# Reading a Helical Face: A Minibinder on a 14-3-3 Domain

The target is a 14-3-3 domain-containing protein from a eukaryote. 14-3-3 proteins are best known for binding phosphorylated partner proteins.

Target sequence: MAVVPENLSREQYVYLAKLAEQAKRYEEMVSFMEKLVVGSAAAGSELTVEERNLLSVAYKNVIGSLWAAWRIVLSIEQKEESRVDKDRP

The binder is an 80-residue minibinder with three helices.

Starting design: MNLAKIFEFFKLIKIIKKLLKQYVDIYANSGDDEGGKKKLKKIVKQLKKKFKELLKVKKELDDDDDDDDEFIEEMAAALQ

This is the structural model for those sequences.
């Protein structure tokens, strides 16, 4: 049992991850799951099935968001490459 | 499940988020100047590399999840 008031328990991080999921705050969800994984490693325990499923949901959503942003960046860069400017010899 | 790979996964997500933020900031503030355009191209190269690394780690973490395969293959094809 953690007794430090500034640290949350493993079960509290699971609860917060579930709240973040329902709020569609997937970056926060990943942050809570990261803290859970750090604590699990420190305790020498493995993630439960529920915890692994939450981690998967969190990272799939974050990857999707990062990918969407990347596609926009690529579109901008391809458009800039097709336009001649004075910066290119 | 490999905890070292999970930590590597978290690290890659943070790096990609930082690179995307840097891209937006430079584009908004310095997008037209010569130095800014050079920085933007460098960031795009780094993003491509980090997304490739992210997909590799994701595959190693959850290789038995078939419903991701179409998405992962689309991303891999776009990154070649």
């Amino acid at each position: 049992m953690a007794v430090v008031p500034e640290n949350l328990s493993r079960e509290q991080y699971v609860y917060l991850a579930k709240l973040a999921e329902q709020a569609k705050r997937y970056e926060e969800m990943v942050s809570f799951m990261e803290k859970l994984v750090v604590g699990s490693a420190a305790a020498g325990s493995e993630l439960t099935v529920e915890e692994r499923n939450l981690l998967s949901v969190a990272y799939k959503n974050v990857i999707g968001s990062l990918w969407a942003a990347w596609r926009i960046v690529l579109s901008i860069e391809q458009k800039e490459e097709s336009r001649v400017d004075k910066d290119r010899p | 499940m490999n905890l070292a790979k999970i930590f590597e996964f978290f690290k890659l997500i943070k790096i990609i988020k930082k690179l995307l933020k840097q891209y937006v900031d430079i584009y908004a503030n310095s997008g037209d100047d010569e130095g800014g355009k050079k920085k933007l191209k460098k960031i795009v190269k780094q993003l491509k590399k980090k997304f490739k690394e992210l997909l590799k780690v994701k595959k190693e973490l959850d290789d038995d999840d078939d419903d991701d395969d179409e998405f992962i293959e689309e991303m891999a094809a776009a990154l070649q």

The site is mostly helical. Its greasy surface includes the target's V37, L55, I63, L66, W67, W70, V73 and I76, while target acids E27, E34, E77, E80 and E81 supply negative charge. Binder helix 1 lies along much of this surface, with F10, L20 and Y23 among its contacts. Helix 2 brings F51 to the tryptophans, and helix 3 adds F71 and M75.

Structures and outcomes alike are computed, not measured: each effect comes from comparing how a structure prediction model rates the interfaces of two designs. Each variant below is built on the incumbent, the best design so far.

## Y23M/K58Y

Placed in the starting design, Y23M/K58Y is predicted to shift binding unfavorably, so the incumbent stays. On helix 1, the binder's Y23 packs on target V73 and E77 and hydrogen-bonds to E77; M23 keeps only V73. On helix 2, K58 packs on Y59 and I63, and Y58 on K60 and I63. Methionine's inability to replace the tyrosine's hydrogen bond may contribute, though the two mutations are not separated.

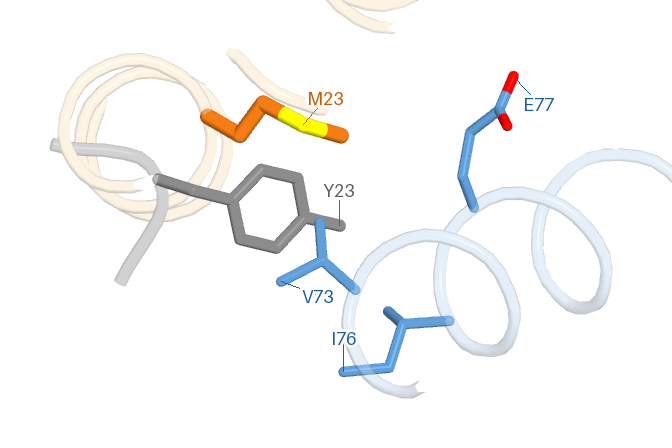
Close-up of Y23M, with the old side chain in gray, the new one in orange and target residues V73, I76 and E77 in blue. Throughout, dashed lines are the polar contacts of just the one model drawn; the discussion ignores those that don't recur across predictions.

## V44A/L47I

In simulations of the complex, the V44A/L47I variant is predicted to bind more favorably than the incumbent, and it replaces it. Both positions are on helix 2. V44 packs on the target's W70 and E77, whereas A44 touches only E77; I47 keeps L47's packing on W70. Elsewhere, binder E34 gains a salt bridge with target R83, and binder K37 one with target E80. These new charge pairs may account for the predicted gain, which belongs to the two mutations jointly.

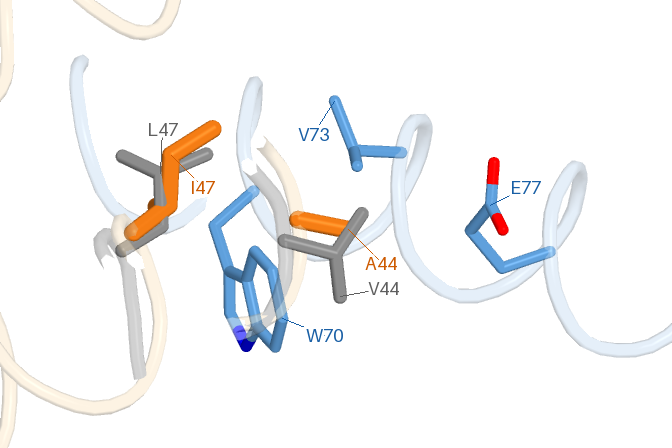
Close-up of V44A and L47I near target residues W70, V73 and E77.

## L20R/Y23L

The predicted effect of L20R/Y23L on binding is strongly detrimental, and the incumbent stays. Both residues are on helix 1. R20 still packs on the target's L66 and A69, as L20 does. L23 holds V73 but gives up Y23's contacts with I76 and E77, including the hydrogen bond. A charged arginine probably suits this greasy patch poorly, but the loss of tyrosine is an equally open explanation.

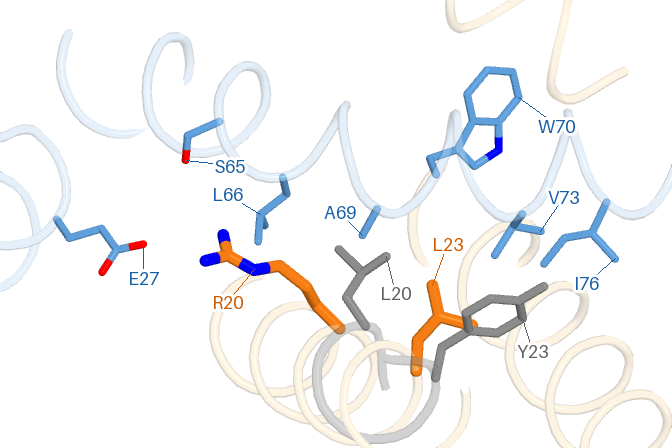
Close-up of L20R and Y23L, with target residues including L66, A69, V73 and I76.

## F10I/D62N

With F10I/D62N, the binder is expected to hold the target about as firmly as before, and the incumbent is kept. F10, on helix 1, packs on target E34, V37 and L55; the smaller I10 keeps only E34. Loop residue 62 has no steady target contact either way. Nearby, binder I13 gains packing on I63, which may offset what isoleucine gives up.

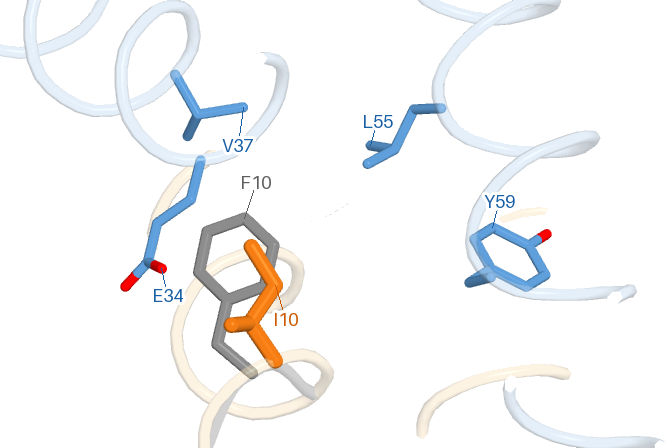
Close-up of F10I beside target residues E34, V37, L55 and Y59.

## F7L/I13M

The likely effect of F7L/I13M is that binding gets stronger, by prediction, and the variant becomes the incumbent. Both positions are on helix 1. L7 keeps F7's packing on the target's V37 and V38 but loses A41. M13 retains V62 and adds Y59 and I63, while binder L3 also gains neighbors. Methionine's longer side chain plausibly reaches more of the greasy surface, though the pair shares the credit.

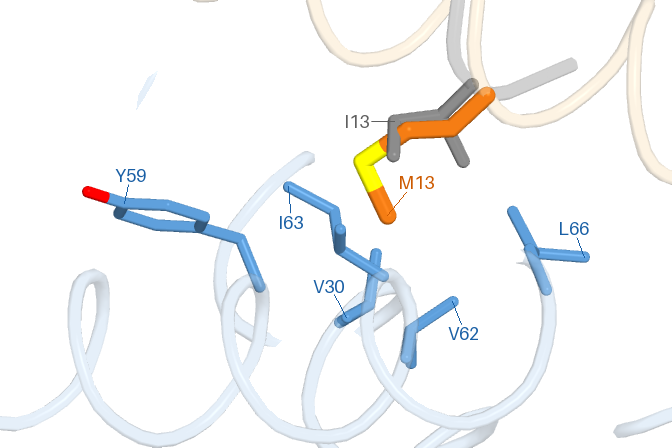
Close-up of I13M among target residues V30, Y59, V62, I63 and L66.

## Y23E/M75F

Taken together, Y23E/M75F is predicted to make the binder hold the target much less tightly than the incumbent, which remains in place. On helix 1, Y23 packs on V73, I76 and E77 and hydrogen-bonds to E77. E23 keeps only V73 and sits near the target's E77, where like charges should repel. On helix 3, F75 keeps M75's packing on I63 and W67, so the visible damage is at position 23.

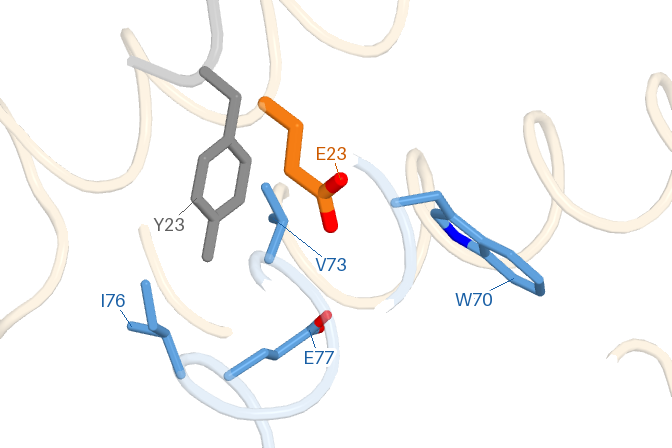
Close-up of Y23E with target residues W70, V73, I76 and E77.

## L40N/K41A

Placed in the incumbent, L40N/K41A is predicted to leave binding about where it was, and it is not carried forward. Both residues are on helix 2. L40 and N40 alike only graze the target's E77. K41 forms a salt bridge with target E81; A41 loses it and makes slight contact with E77. That salt bridge therefore seems to add little here, unless L40N compensates.

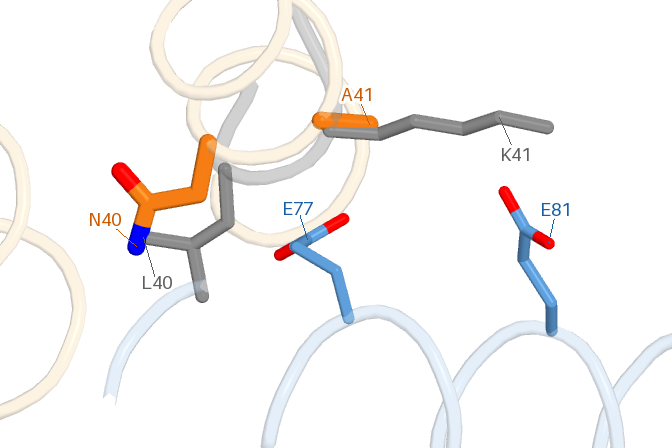
Close-up of L40N and K41A near target residues E77 and E81.

## F51V/D62I

In simulations of the complex, the F51V/D62I variant is predicted to bind far less favorably than the incumbent, which stays. On helix 2, F51 packs on the target's L66, W67 and W70; V51 retains only a marginal touch on W70. In the loop, I62 gains packing on Y59, where D62 has no steady contact. Valine is probably too small to fill the phenylalanine's place.

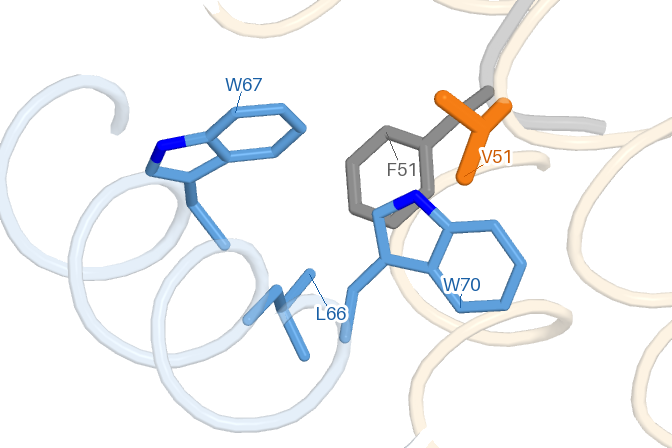
Close-up of F51V facing target residues L66, W67 and W70.

## L7A/F51Q

The predicted effect of L7A/F51Q is heavily detrimental, so the incumbent is unchanged. On helix 1, A7 loses all of L7's packing on V37 and V38. On helix 2, Q51 keeps W67 and W70, even gaining a hydrogen bond to W70, but drops L66. Both mutations remove greasy surface, a likely cause, and their shares cannot be told apart.

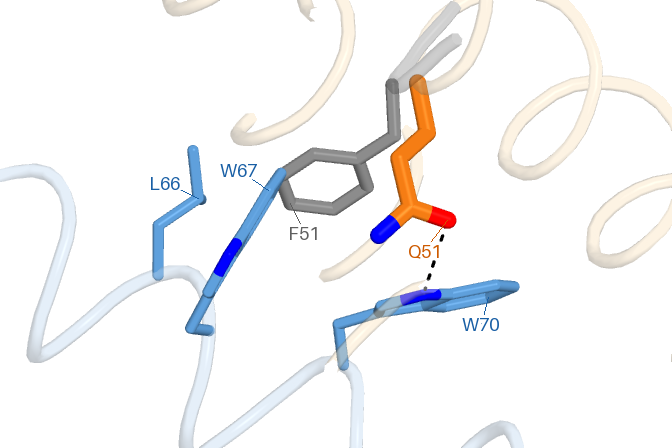
Close-up of F51Q with target residues L66, W67 and W70.

## I6R/A44V

With I6R/A44V, the binder is expected to hold the target less firmly, and the incumbent stays. On helix 1, R6 keeps I6's packing on the target's V37 and L55 and adds L47, but it also comes close to R52. On helix 2, V44 packs on W70 as well as A44's partner, E77. Repulsion between R6 and target R52 is a reasonable suspect, since the packing itself is not reduced at either position.

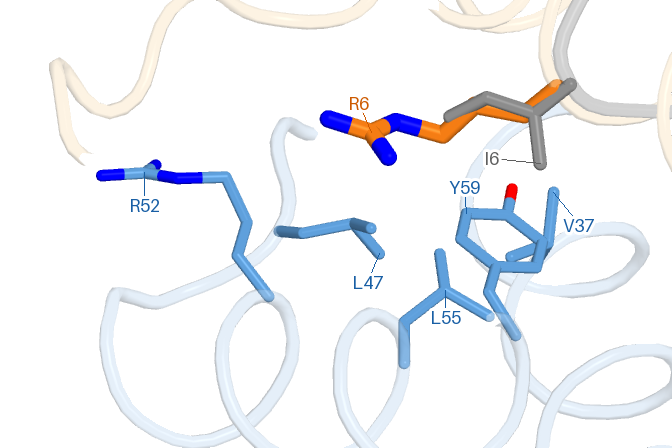
Close-up of I6R around target residues V37, L47, R52, L55 and Y59.

## K17E/K37M

The likely effect of K17E/K37M is that binding gets weaker, by prediction; the incumbent holds. On helix 1, K17 packs on the target's L66 and forms a salt bridge with E27. E17 keeps L66 but faces E27 with like charge. On helix 2, M37 still packs on E80 without K37's salt bridge. Losing favorable charge pairs may explain the decline, but the pair does not show which loss matters.

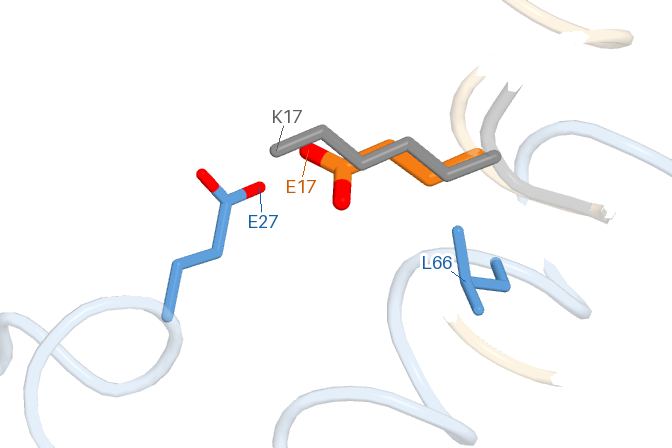
Close-up of K17E beside target residues E27 and L66.

## L3F/K17E

Taken together, L3F/K17E is predicted to leave the binder holding the target about as tightly as the incumbent, which is retained. On helix 1, F3 keeps L3's contacts with V37, S40, A41 and L47 and adds S45. E17 again swaps the salt bridge with target E27 for like charge. The added bulk of phenylalanine may compensate, or the charge at position 17 may matter little.

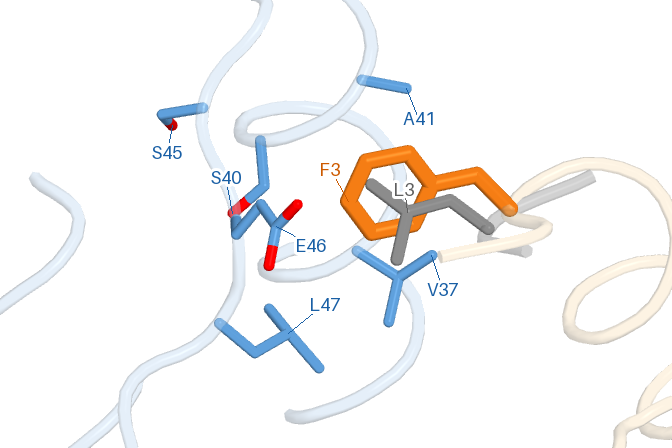
Close-up of L3F with target residues V37, S40, A41, S45, E46 and L47.

## I6L/L54K

Placed in the incumbent, I6L/L54K is predicted to shift binding unfavorably, so it is set aside. L6, on helix 1, keeps I6's packing on the target's V37 and L55. K54, on helix 2, keeps L54's contact with I63. These direct contacts do not explain the loss, although a charged lysine may be less at ease beside isoleucine than leucine is.

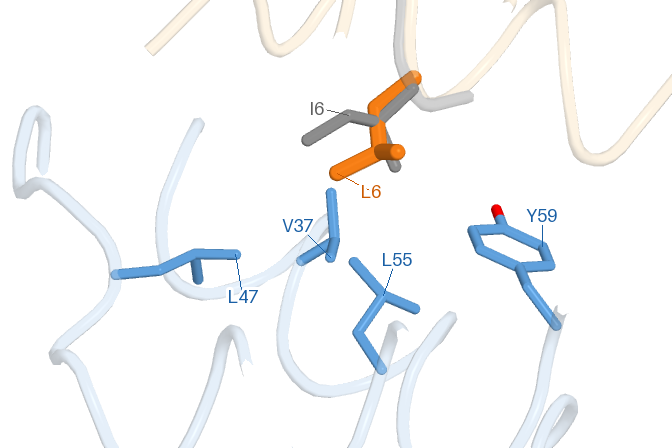
Close-up of I6L near target residues V37, L47, L55 and Y59.

## F51H/L79A

In simulations of the complex, the F51H/L79A variant is predicted to bind far less favorably than the incumbent, which remains. On helix 2, H51 keeps F51's packing on the target's W67 but loses L66 and W70. On helix 3, A79 loses L79's contact with W67. Histidine is aromatic but more polar than phenylalanine, which may suit this greasy pocket less well; the loss at 79 may add to the harm.

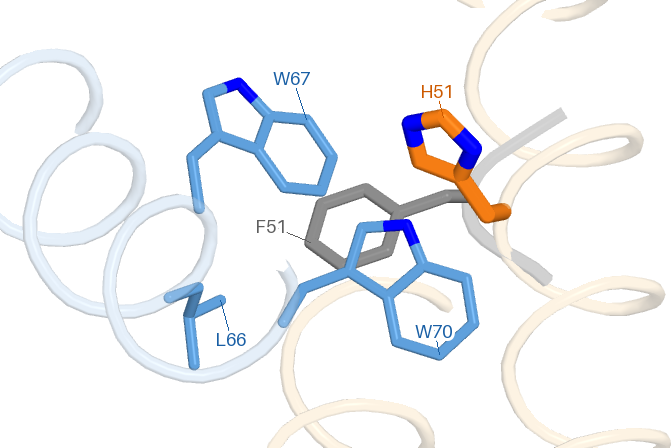
Close-up of F51H with target residues L66, W67 and W70.

## K17Q/I47M

The predicted effect of K17Q/I47M is essentially neutral, and the incumbent stays. On helix 1, Q17 keeps K17's packing on the target's L66 but loses E27 and its salt bridge. On helix 2, M47 holds W70 as I47 does and also reaches V73. The extra greasy contact may balance the lost charge pair.

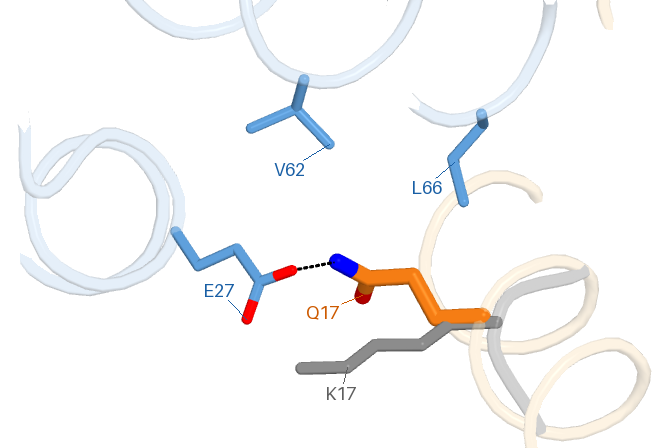
Close-up of K17Q beside target residues E27, V62 and L66.

## I6M/Y27F

With I6M/Y27F, the binder is expected to hold the target about as firmly as the incumbent, which is kept. Both positions are on helix 1. M6 packs on the target's V37 and L55, just as I6 does, and F27 packs on I76, just as Y27 does. Similar greasy contacts plausibly give a similar result.

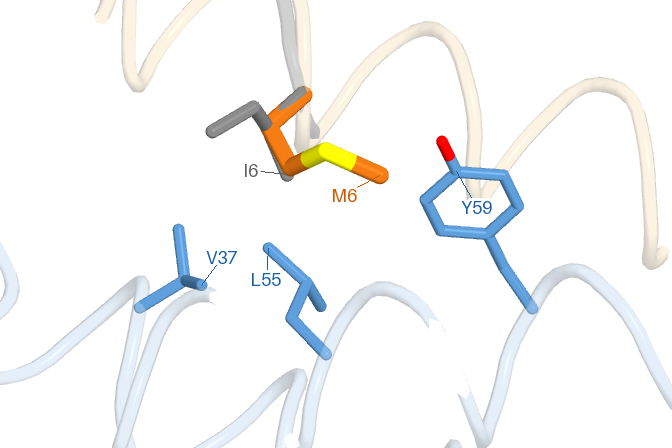
Close-up of I6M with target residues V37, L55 and Y59.

## K17L/F51L

The likely effect of K17L/F51L is that binding gets weaker, by prediction, and the incumbent stays. L17, on helix 1, keeps the target's L66 but loses the salt bridge with E27. L51, on helix 2, keeps W67 and W70 but loses L66. Leucine is greasy yet smaller than phenylalanine, so it may fill the space incompletely.

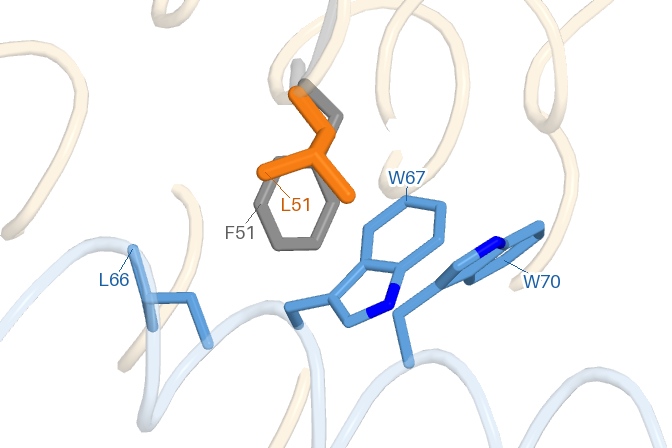
Close-up of F51L facing target residues L66, W67 and W70.

## L3A/D68N

Taken together, L3A/D68N is predicted to leave binding about as tight as the incumbent's, and the incumbent is retained. On helix 1, A3 only grazes the target's V37 and A41, losing most of L3's packing. In the loop, N68 still packs on K60 but lacks D68's salt bridge. The backbone of binder M1 gains a hydrogen bond to target E46, which may offset some of the loss.

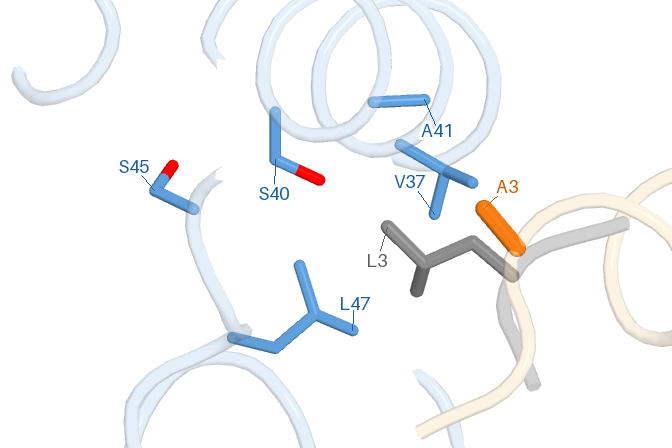
Close-up of L3A among target residues V37, S40, A41, S45 and L47.

## F10I/F71L

Placed in the incumbent, F10I/F71L is predicted to shift binding favorably, and the variant is carried forward. On helix 1, I10 keeps F10's packing on the target's V30 and E34 but loses L55. On helix 3, L71 keeps F71's contact with W67. Two salt bridges appear elsewhere: binder D66 with target K60, and binder E74 with target R71. These may outweigh the lost packing, though neither mutation can claim the gain alone.

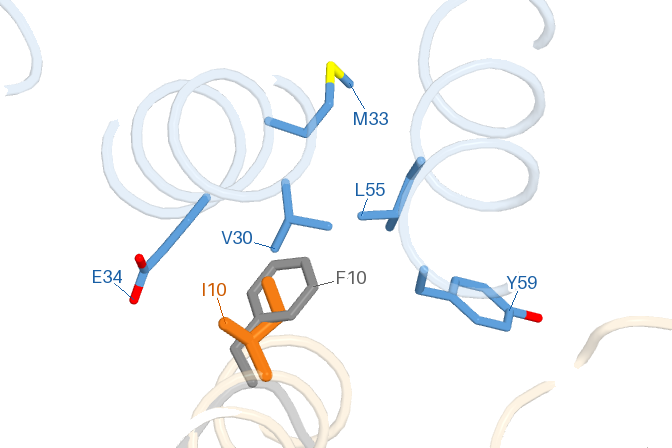
Close-up of F10I with target residues V30, M33, E34, L55 and Y59.

## The best design

The last variant is the overall best, predicted to bind far better than the start. It carries F7L, F10I, I13M, V44A, L47I and F71L.

Best design: MNLAKILEFIKLMKIIKKLLKQYVDIYANSGDDEGGKKKLKKIAKQIKKKFKELLKVKKELDDDDDDDDELIEEMAAALQ

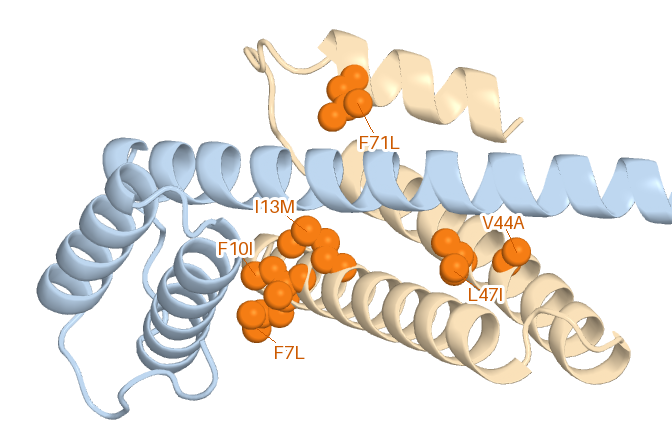
The whole complex, with the target in pale blue, the binder in pale orange and the side chains changed from the start as orange spheres.

## What this target wants from a binder

The predictions favor a large, greasy aromatic at binder position 51, against the target's L66, W67 and W70. Valine, glutamine, histidine and leucine all lose the L66 contact and are all predicted to fare worse, though each arrives with another mutation. The predictions also favor tyrosine at 23, which combines packing on V73 and I76 with a hydrogen bond to E77. Methionine, leucine and glutamate are predicted to do worse there, again in company, and glutamate adds repulsion.

Along helix 1, greasy side chains suit positions 6, 7, 10, 13 and 20. Methionine is tolerated at 6 and belongs to a pair predicted to be favorable at 13; arginine at 6 or 20 appears only in variants predicted to be weaker. Position 3 seems forgiving, since both phenylalanine and alanine appear in neutral pairs. On helix 2, alanine at 44 with isoleucine at 47 is a combination the predictions favor, and leucine at 71 on helix 3 belongs to another.

Charge is a subtler guide. Positive side chains at 14, 17, 37 and 41 pair with target acids, yet losing the salt bridge at 17 or 41 can be neutral in combination. What the predictions advise avoiding is trimming or polarizing position 51, placing negative charge beside E77, and, more tentatively, placing positive charge beside R52.